Q: The target is a PAAR motif protein from Cyanobacteriota: MGKPAARKGDLVVTSCTHQVQGQPPAPAPPIVAPMPIPFQGKFEQKLSKKVKIGGKLVALKGSQGKTQAHPPIPPPGTSPIKFVKEPNKTAEITKGSSSVKIEGKPVARIGDPVKTCSELPPPHGTVTPGPGKPTKVFIGG

The starting design is an 87-residue minibinder: MKIKGLLDIEFISDKPYYYVLKVDENTKLFAIIIEKKGKLPFTVFLVIATEVDGKIEISGISEKKLSKEDYKEFKKKAKKYYKKKLR

Backbone model:
């Protein structure tokens, strides 16, 4: 029915799609292809300023996390040149509870949808639990 | 039912006050009053929660700002109910 509250340090683990330019062996020209690029983000930004659950700030619709190590994996048989469009390496929770709001924003839960810098249409992943003890506080809606 | 499980929810404040009102057998309305030293308006959080077998489900949170006079009246009434519920 309800879902556990999402909090600081909860994660999104998914794969983005980005157009990546790669260099095949000479004399072939560079090619571009859509490539799967891993995204592992930890929600630490734009959290609640007022409410903690289990000692951790509550995540809301609009809470953000950044990934590290988001390199341009090249098309097979090529060496990497660049992302065609540089990714912003940021995830954002796009929906939360329909009935529970904090600071005017829906409270996010484990399982709520996330968008990333992927070039495909959202959603791109869901909120998953971070390390530590899970909360027993569920958010309805 | 122990209030400790419900205090796993923390409102960031210098001096928070927690008042619990029973709505029915399984549902409780929590009035969480945050009194900031020397500042108005006062913030009140109203939390609707159900507790069964150590699990807490929050079905609503309302945030309201009260005038000084409304806050004093609300606090007086809420303290009367809270005192009775903690026995």
């Amino acid at each position: 029915m309800g879902k556990p509250a999402a909090r600081k340090g909860d994660l999104v683990v998914t794969s983005c799609t980005h157009q990546v330019q790669g260099q095949p062996p000479a004399p072939a020209p560079p090619i571009v292809a859509p490539m799967p690029i891993p995204f592992q983000g930890k929600f630490e930004q734009k959290l609640s300023k007022k409410v903690k659950i289990g000692g951790k700030l509550v995540a809301l619709k609009g809470s953000q996390g950044k990934t590290q190590a988001h390199p341009p994996i090249p098309p097979p048989g090529t060496s990497p040149i660049k992302f065609v469009k540089e990714p912003n390496k940021t995830a954002e929770i796009t929906k939360g509870s329909s009935s529970v709001k904090i600071e005017g924003k829906p409270v996010a839960r484990i399982g709520d949808p996330v968008k990333t810098c992927s070039e495909l249409p959202p959603p791109h992943g869901t909120v998953t639990p971070g390390p530590g003890k899970p909360t027993k506080v569920f958010i309805g809606g | 039912m122990k209030i400790k499980g419900l205090l796993d929810i923390e409102f960031i404040s210098d001096k928070p006050y927690y008042y619990v009102l029973k709505v029915d057998e399984n549902t409780k309305l929590f009035a969480i009053i945050i009194e900031k030293k020397g500042k108005l308006p006062f913030t009140v959080f109203l939390v609707i929660a159900t507790e069964v077998d150590g699990k807490i489900e929050i079905s609503g949170i309302s945030e309201k700002k009260l005038s000084k006079e409304d806050y004093k009246e609300f606090k007086k009434k809420a303290k009367k109910y809270y005192k009775k519920k903690l026995r």

What is the site like?

A: It centers on two target strands, Val51 to Ile53 and Val137 to Gly140, and a loop from Ser99 to Gly104. Hydrophobic side chains lie among lysines, including Lys50, Lys52 and Lys136. Every structure and outcome here is a computed prediction rather than a laboratory measurement.

Q: What does Glu10Gln do in the binder's second strand?

A: The starting design has no reliable placement on the target, so Glu10 has no assignable partners. The substitution is predicted to be neutral, and placement stays uncertain. The start remains the incumbent, the best design so far.

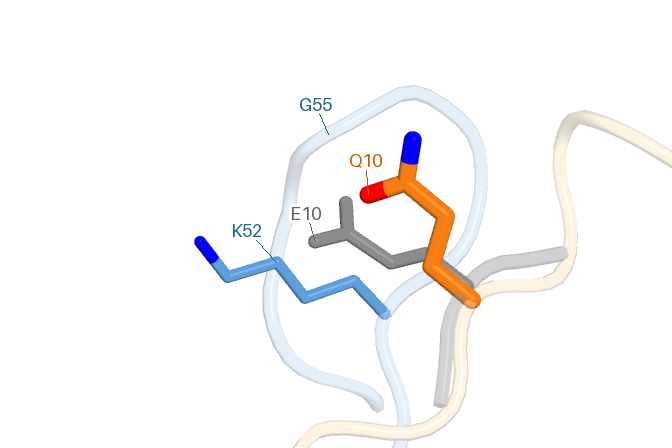
Glu10Gln, with the old side chain gray, the new one orange, and target Lys52 and Gly55 blue. Throughout, dashed lines are the polar contacts of just the one model drawn; the description keeps to bonds found in a majority of the models.

Q: And Phe11Leu + Glu63Asp, in strands two and six?

A: Neither original residue has defined contacts. Computed binding goes down, and with no dependable pose, contacts cannot explain why.

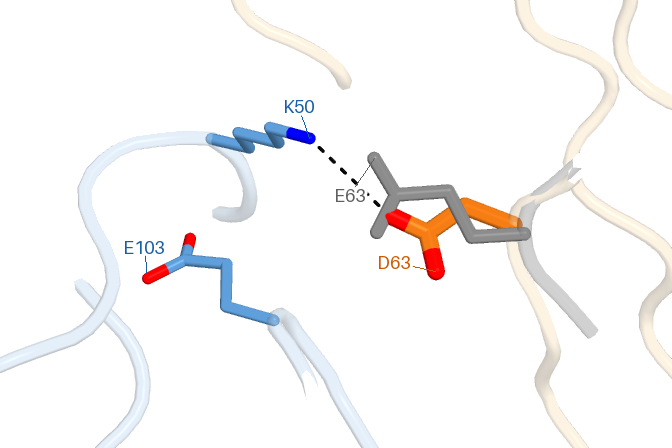
Glu63Asp with target Lys50 and Glu103.

Q: What about Glu57Phe, in strand six?

A: Glu57 likewise has no known partner. This substitution is predicted to boost binding and gives the new incumbent. A pose emerges, with Phe57 against target Met1 and Phe138. An aromatic ring probably suits these nonpolar neighbors better than a carboxylate, which is costly to remove from water.

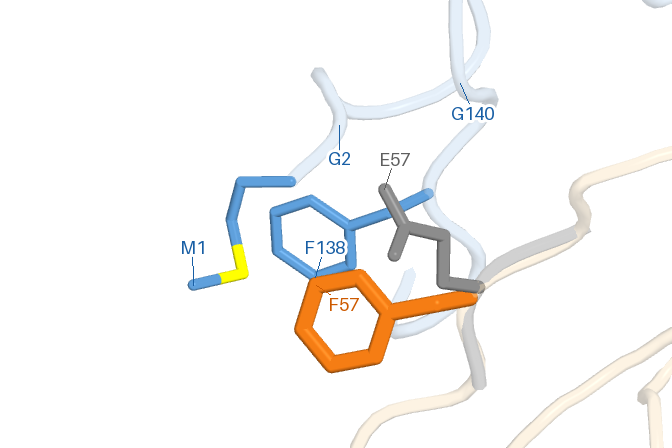
Glu57Phe with target Met1, Gly2, Phe138 and Gly140.

Q: How does Ile12Tyr + Ile56Tyr + Phe57Tyr fare?

A: Besides Phe57, this changes loop residue Ile12, which touches target Lys50 and Lys52 and forms a backbone hydrogen bond with Lys50. Ile56, in strand six, pairs its backbone with target Lys136 and Phe138 and touches Val137. Computed binding drops sharply, and the pose is lost. The tyrosines may crowd the interface, but none can be singled out.

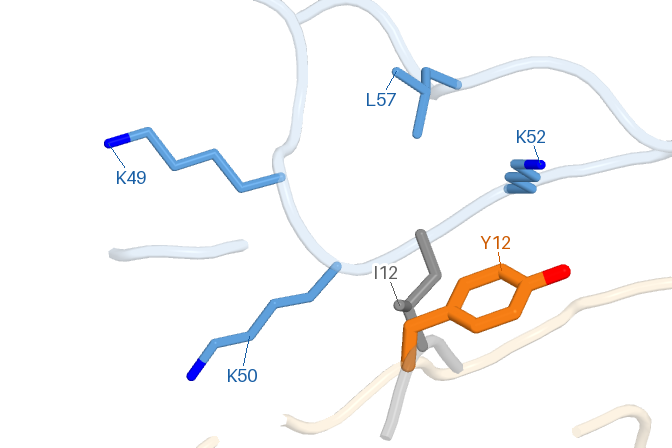
Ile12Tyr with target Lys49, Lys50, Lys52 and Leu57.

Q: And Lys55Ala + Ile58Phe, both in strand six?

A: Lys55 rests on target Phe138. Ile58 nestles against target Val100, Val137 and Ile139 while pairing with the backbone of Phe138 and Gly140. The calculation strongly disfavors this design, which has no clear pose. Lost packing at 55 or excess bulk at 58 could be responsible.

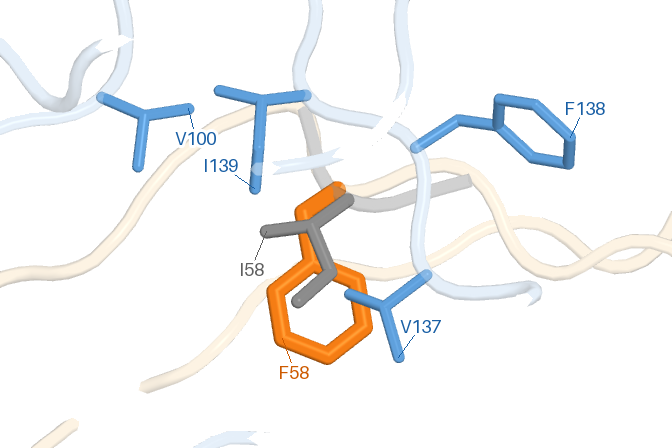
Ile58Phe with target Val100, Val137, Phe138 and Ile139.

Q: What happens with Gly54Lys + Ser59Gly?

A: Loop residue Gly54 grazes target Lys136, and Ser59, in strand six, grazes target Ser99 and Val100. The pair is predicted to diminish binding, and placement becomes uncertain. Possibly the lysines repel each other, or glycine loosens the strand.

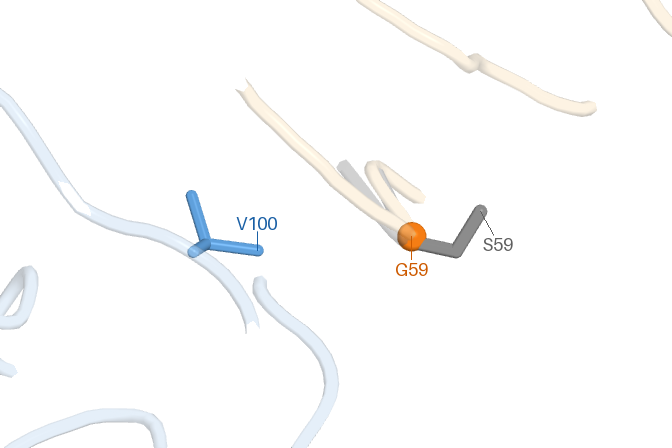
Ser59Gly with target Val100.

Q: And Ile9Arg, in strand two?

A: Ile9 lightly touches target Val51, Lys52 and Ile53. The design is predicted to bind more weakly and has no settled pose. A long, positive side chain probably fits poorly among hydrophobic residues and lysines.

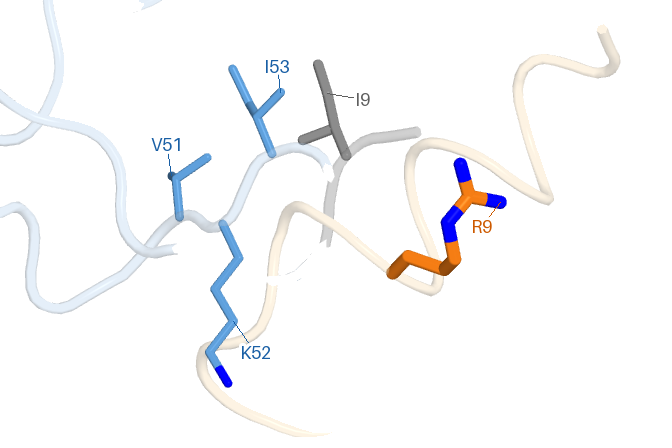
Ile9Arg, laid onto the earlier design's pose, with target Val51, Lys52 and Ile53.

Q: What does Ile56Gly do?

A: Ile56 pairs with target Lys136 and Phe138 and leans on Val137. Computed binding goes down, with no reliable pose left. Beta-branched isoleucine likely keeps the backbone extended for pairing, whereas glycine is very flexible.

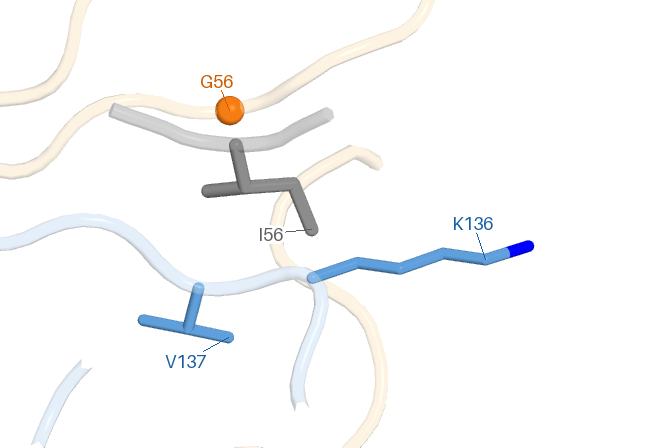
Ile56Gly with target Lys136 and Val137.

Q: How about Leu40Tyr?

A: Leu40 sits in a loop without lasting target contact. The substitution is predicted to be neutral and is not kept. Tyrosine finds no partner either, presumably being too far away.

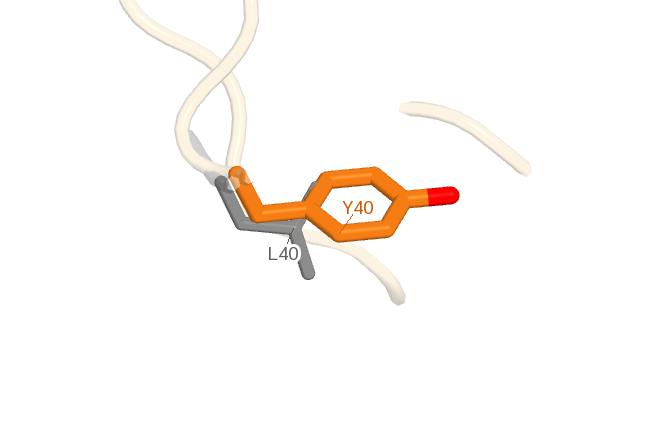
Leu40Tyr, with no target residue near enough to draw.

Q: And Glu63Leu?

A: In the incumbent, Glu63 forms a salt bridge with target Lys50. The substitution is predicted to be deleterious, and the pose becomes unreliable. Leucine cannot supply that charge pairing, which probably helps anchor strand six.

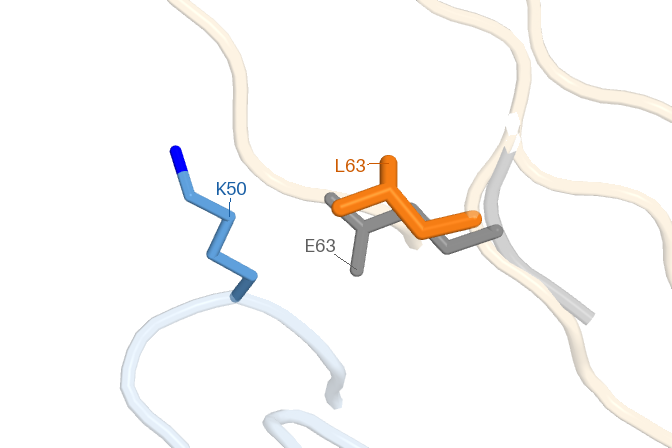
Glu63Leu with target Lys50.

Q: What comes of Asp24Ser + Ile61Met?

A: Asp24, in strand three, has no persistent target contact, while Ile61, in strand six, lies against target Val100 and Ile102. Computed binding goes up greatly, and both substitutions enter the incumbent. Met61 retains that packing and adds backbone hydrogen bonds with target Ser99 and Lys101.

Binder Phe45 now reaches target Ile102, and binder Ser59 and Glu63 hydrogen-bond to target Ser99 and Glu103, respectively, although Ile58 loses target Val137. Flexible, unbranched methionine may let the strand settle against the target loop, but this design alone cannot apportion credit.

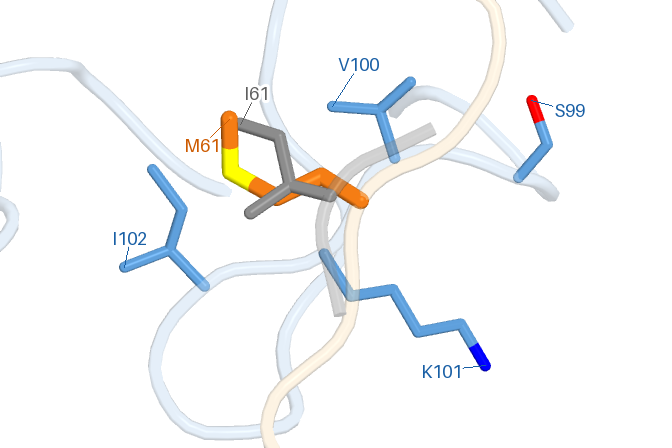
Ile61Met with target Ser99, Val100, Lys101 and Ile102.

Q: And Lys55Asp + Ile58Ala?

A: Lys55 touches target Phe138, and Ile58 contacts target Val100 and Ile139 alongside its backbone pairing. The design is predicted to bind far more weakly, without a defined pose. Alanine may leave a hydrophobic gap, and aspartate lacks lysine's long nonpolar stem.

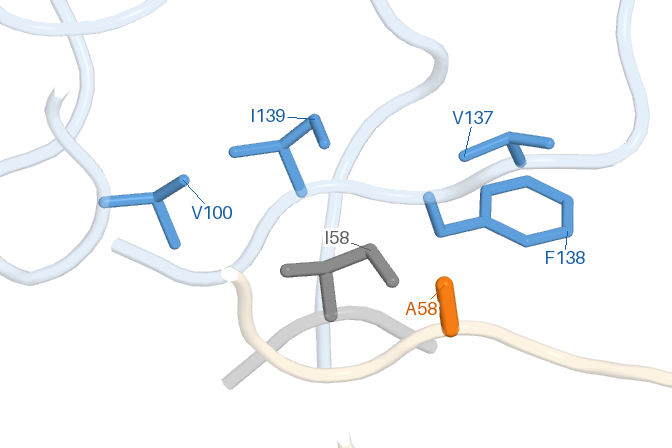
Ile58Ala with target Val100, Val137, Phe138 and Ile139.

Q: What about Ile9Glu + Ile58Trp?

A: Ile9 now rests on target Val137, and Ile58 sits as just described. The pair is predicted to be strongly deleterious, leaving no trustworthy pose. Burying a charge at 9 or forcing in a large ring at 58 could each explain it.

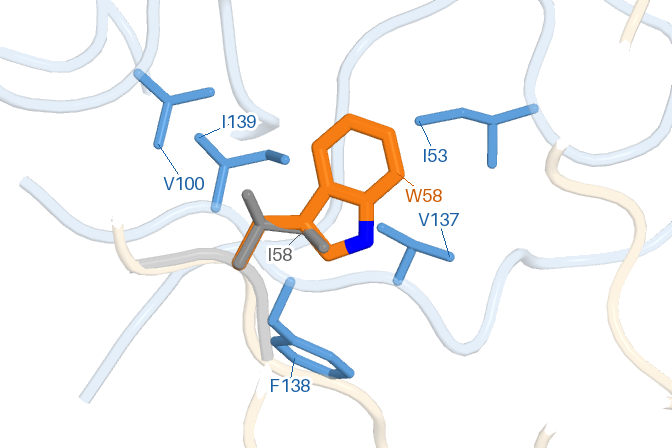
Ile58Trp with target Ile53, Val100, Val137, Phe138 and Ile139.

Q: What does the reversion Met61Ile show?

A: Met61 pairs with target Ser99 and Lys101 and contacts Val100 and Ile102. Computed binding goes down. Isoleucine keeps the packing but loses the backbone bonds, and binder Phe45 leaves target Ile102. Since Ser24 remains, this isolates a contribution from methionine, which stays in the incumbent.

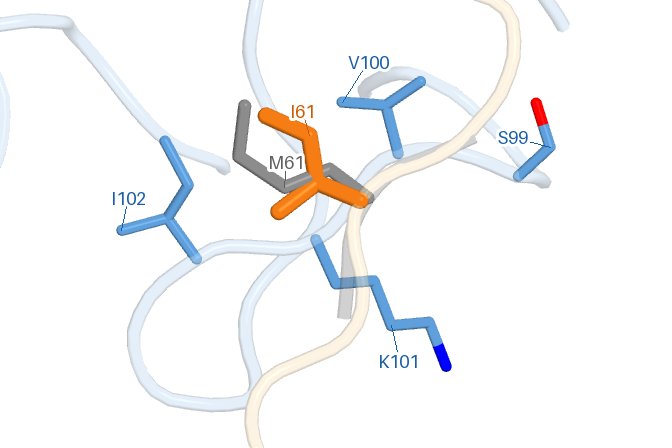
Met61Ile with target Ser99, Val100, Lys101 and Ile102.

Q: And Ser62Ala, next along the strand?

A: Ser62 only brushes target Lys101. Computed binding is essentially unchanged, so the incumbent stands. Alanine makes the same glancing contact, suggesting the hydroxyl matters little.

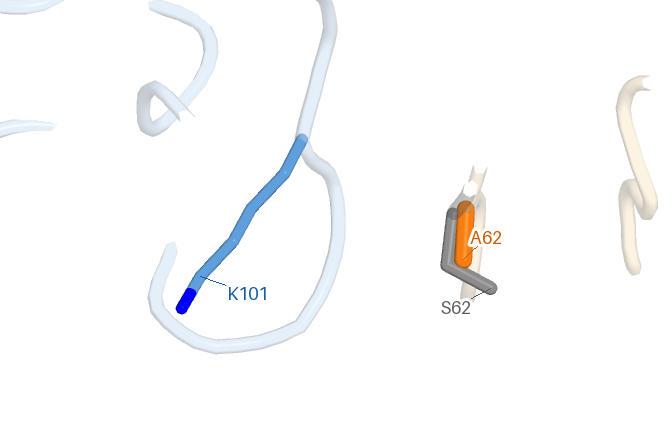
Ser62Ala with target Lys101.

Q: How does Glu10Asp + Ile12Gln + Ile56Phe fare?

A: Glu10 pairs with and lies against target Lys52. Ile12 pairs with target Lys50 and touches both lysines, and Ile56 pairs with target Lys136 and Phe138. The combination is predicted to diminish binding greatly. Backbone pairing survives at 10 and 56 but not at 12, and packing against target Lys52 disappears. Binder Phe45 loses target Lys50 and Ile102, though Ile58 regains target Val137. The grip around the lysines seems to loosen, with no single substitution isolated as the cause.

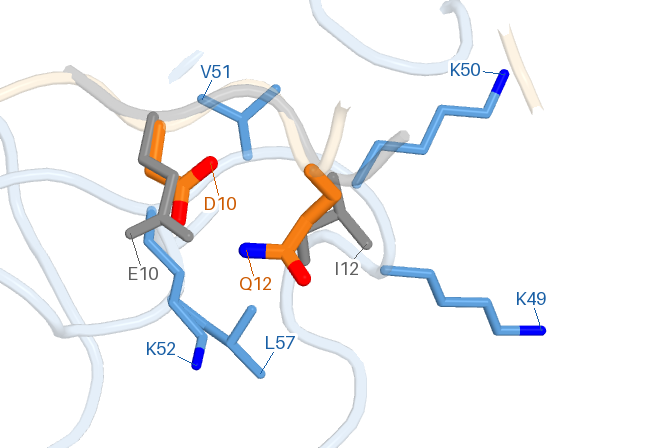
Ile12Gln + Glu10Asp with target Lys49, Lys50, Val51, Lys52 and Leu57.

Q: And Ile9Val + Glu35Asp + Gly60Ser?

A: Ile9 contacts target Val137, loop residue Glu35 has no stable target partner, and Gly60, in strand six, skims target Ser99 and Val100. The design is predicted to bind more tightly and becomes the incumbent. Contacts at these positions are unchanged, but binder Leu7 gains target Lys136 and Val137, and Asp8 gains target Ile53, while Glu10 stops packing against target Lys52. Smaller valine may let the neighboring loop approach, or serine may stiffen its strand; their effects cannot be separated.

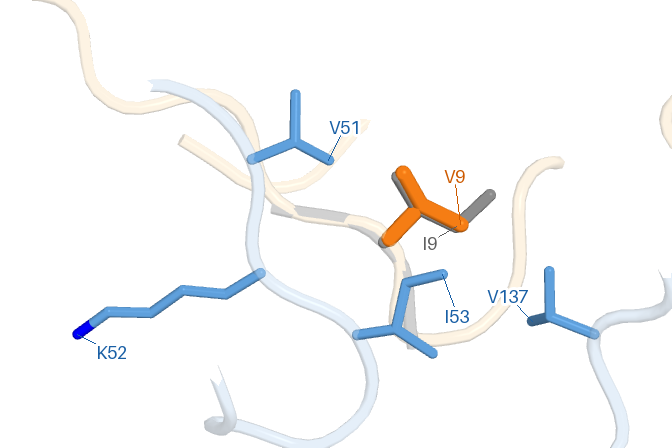
Ile9Val with target Val51, Lys52, Ile53 and Val137.

Q: What happens with Asp8Ala + Glu10Tyr?

A: Loop residue Asp8 touches target Ile53 and Gly54 and hydrogen-bonds to the Gly54 backbone through both backbone and side chain. Glu10 pairs with target Lys52. Computed binding falls steeply, and placement becomes uncertain. Losing aspartate's side-chain bond may contribute, as may replacing glutamate.

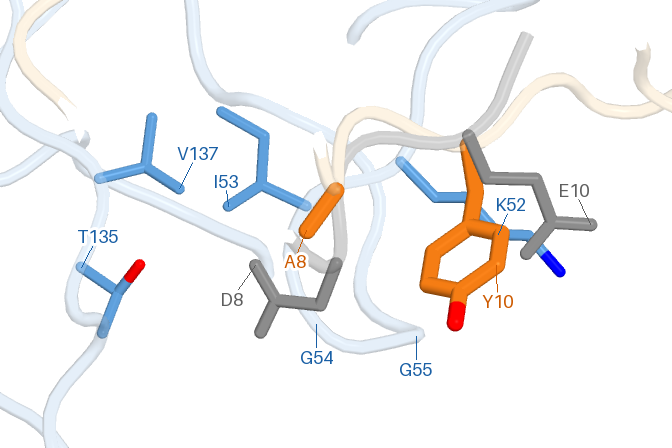
Asp8Ala + Glu10Tyr with target Lys52, Ile53, Gly54, Gly55, Thr135 and Val137.

Q: And Glu10Ala?

A: Glu10's only steady contact is its backbone pairing with target Lys52. The substitution is strongly disfavored by the calculation. That pairing persists and binder Ile56 regains target Val137, but Leu7 loses target Lys136 and Val137, and Asp8 loses target Ile53. Local contacts do not explain so large an effect. A long polar side chain may help position this segment, which would fit the neutral glutamine result, though that design lacks a pose.

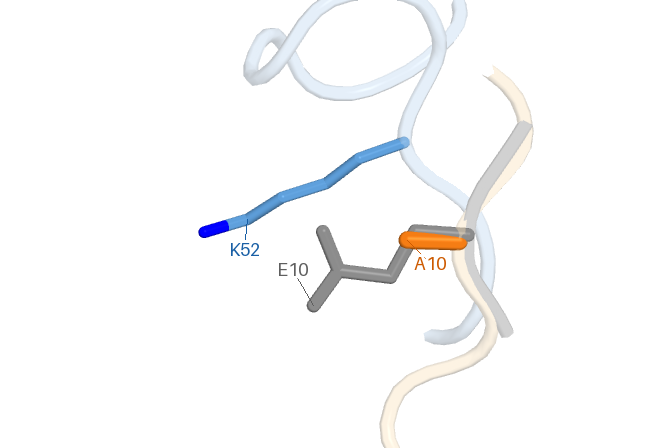
Glu10Ala with target Lys52.

Q: Which design is best overall?

A: The one carrying Ile9Val + Asp24Ser + Glu35Asp + Glu57Phe + Gly60Ser + Ile61Met. It is predicted to bind far more tightly than the start, with a confidently modelled interface. Its sequence is: MKIKGLLDVEFISDKPYYYVLKVSENTKLFAIIIDKKGKLPFTVFLVIATEVDGKIFISSMSEKKLSKEDYKEFKKKAKKYYKKKLR

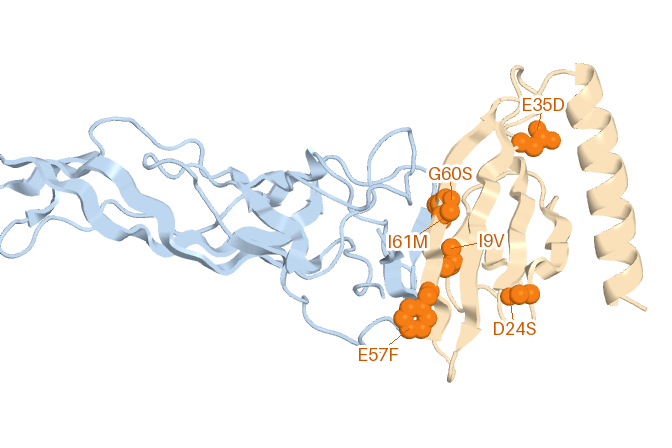
The final complex, with the target pale blue, the binder pale orange, and side chains that differ from the start as orange spheres.

Q: What does this target want from a binder?

A: The predictions favor backbone pairing supported by closely fitted hydrophobic side chains. Binder positions 8, 10 and 12 pair with target Gly54, Lys52 and Lys50. Positions 56 and 58 pair along target Lys136 to Gly140, and position 61 with target Ser99 and Lys101.

Single substitutions support phenylalanine at 57 against target Phe138, methionine at 61 against target Val100 and Ile102, isoleucine at 56, glutamate at 10, and glutamate at 63 opposite target Lys50. Combined substitutions suggest, less firmly, aspartate at 8, a compact aliphatic residue at 9, and isoleucine at 12 and 58. Positions 40 and 62 appear tolerant.

The predictions argue against charge at 9, alanine at 10, glycine at 56 and loss of the salt bridge at 63. Designs that enlarge or shrink Ile58 are also strongly disfavored, though each carries a second substitution.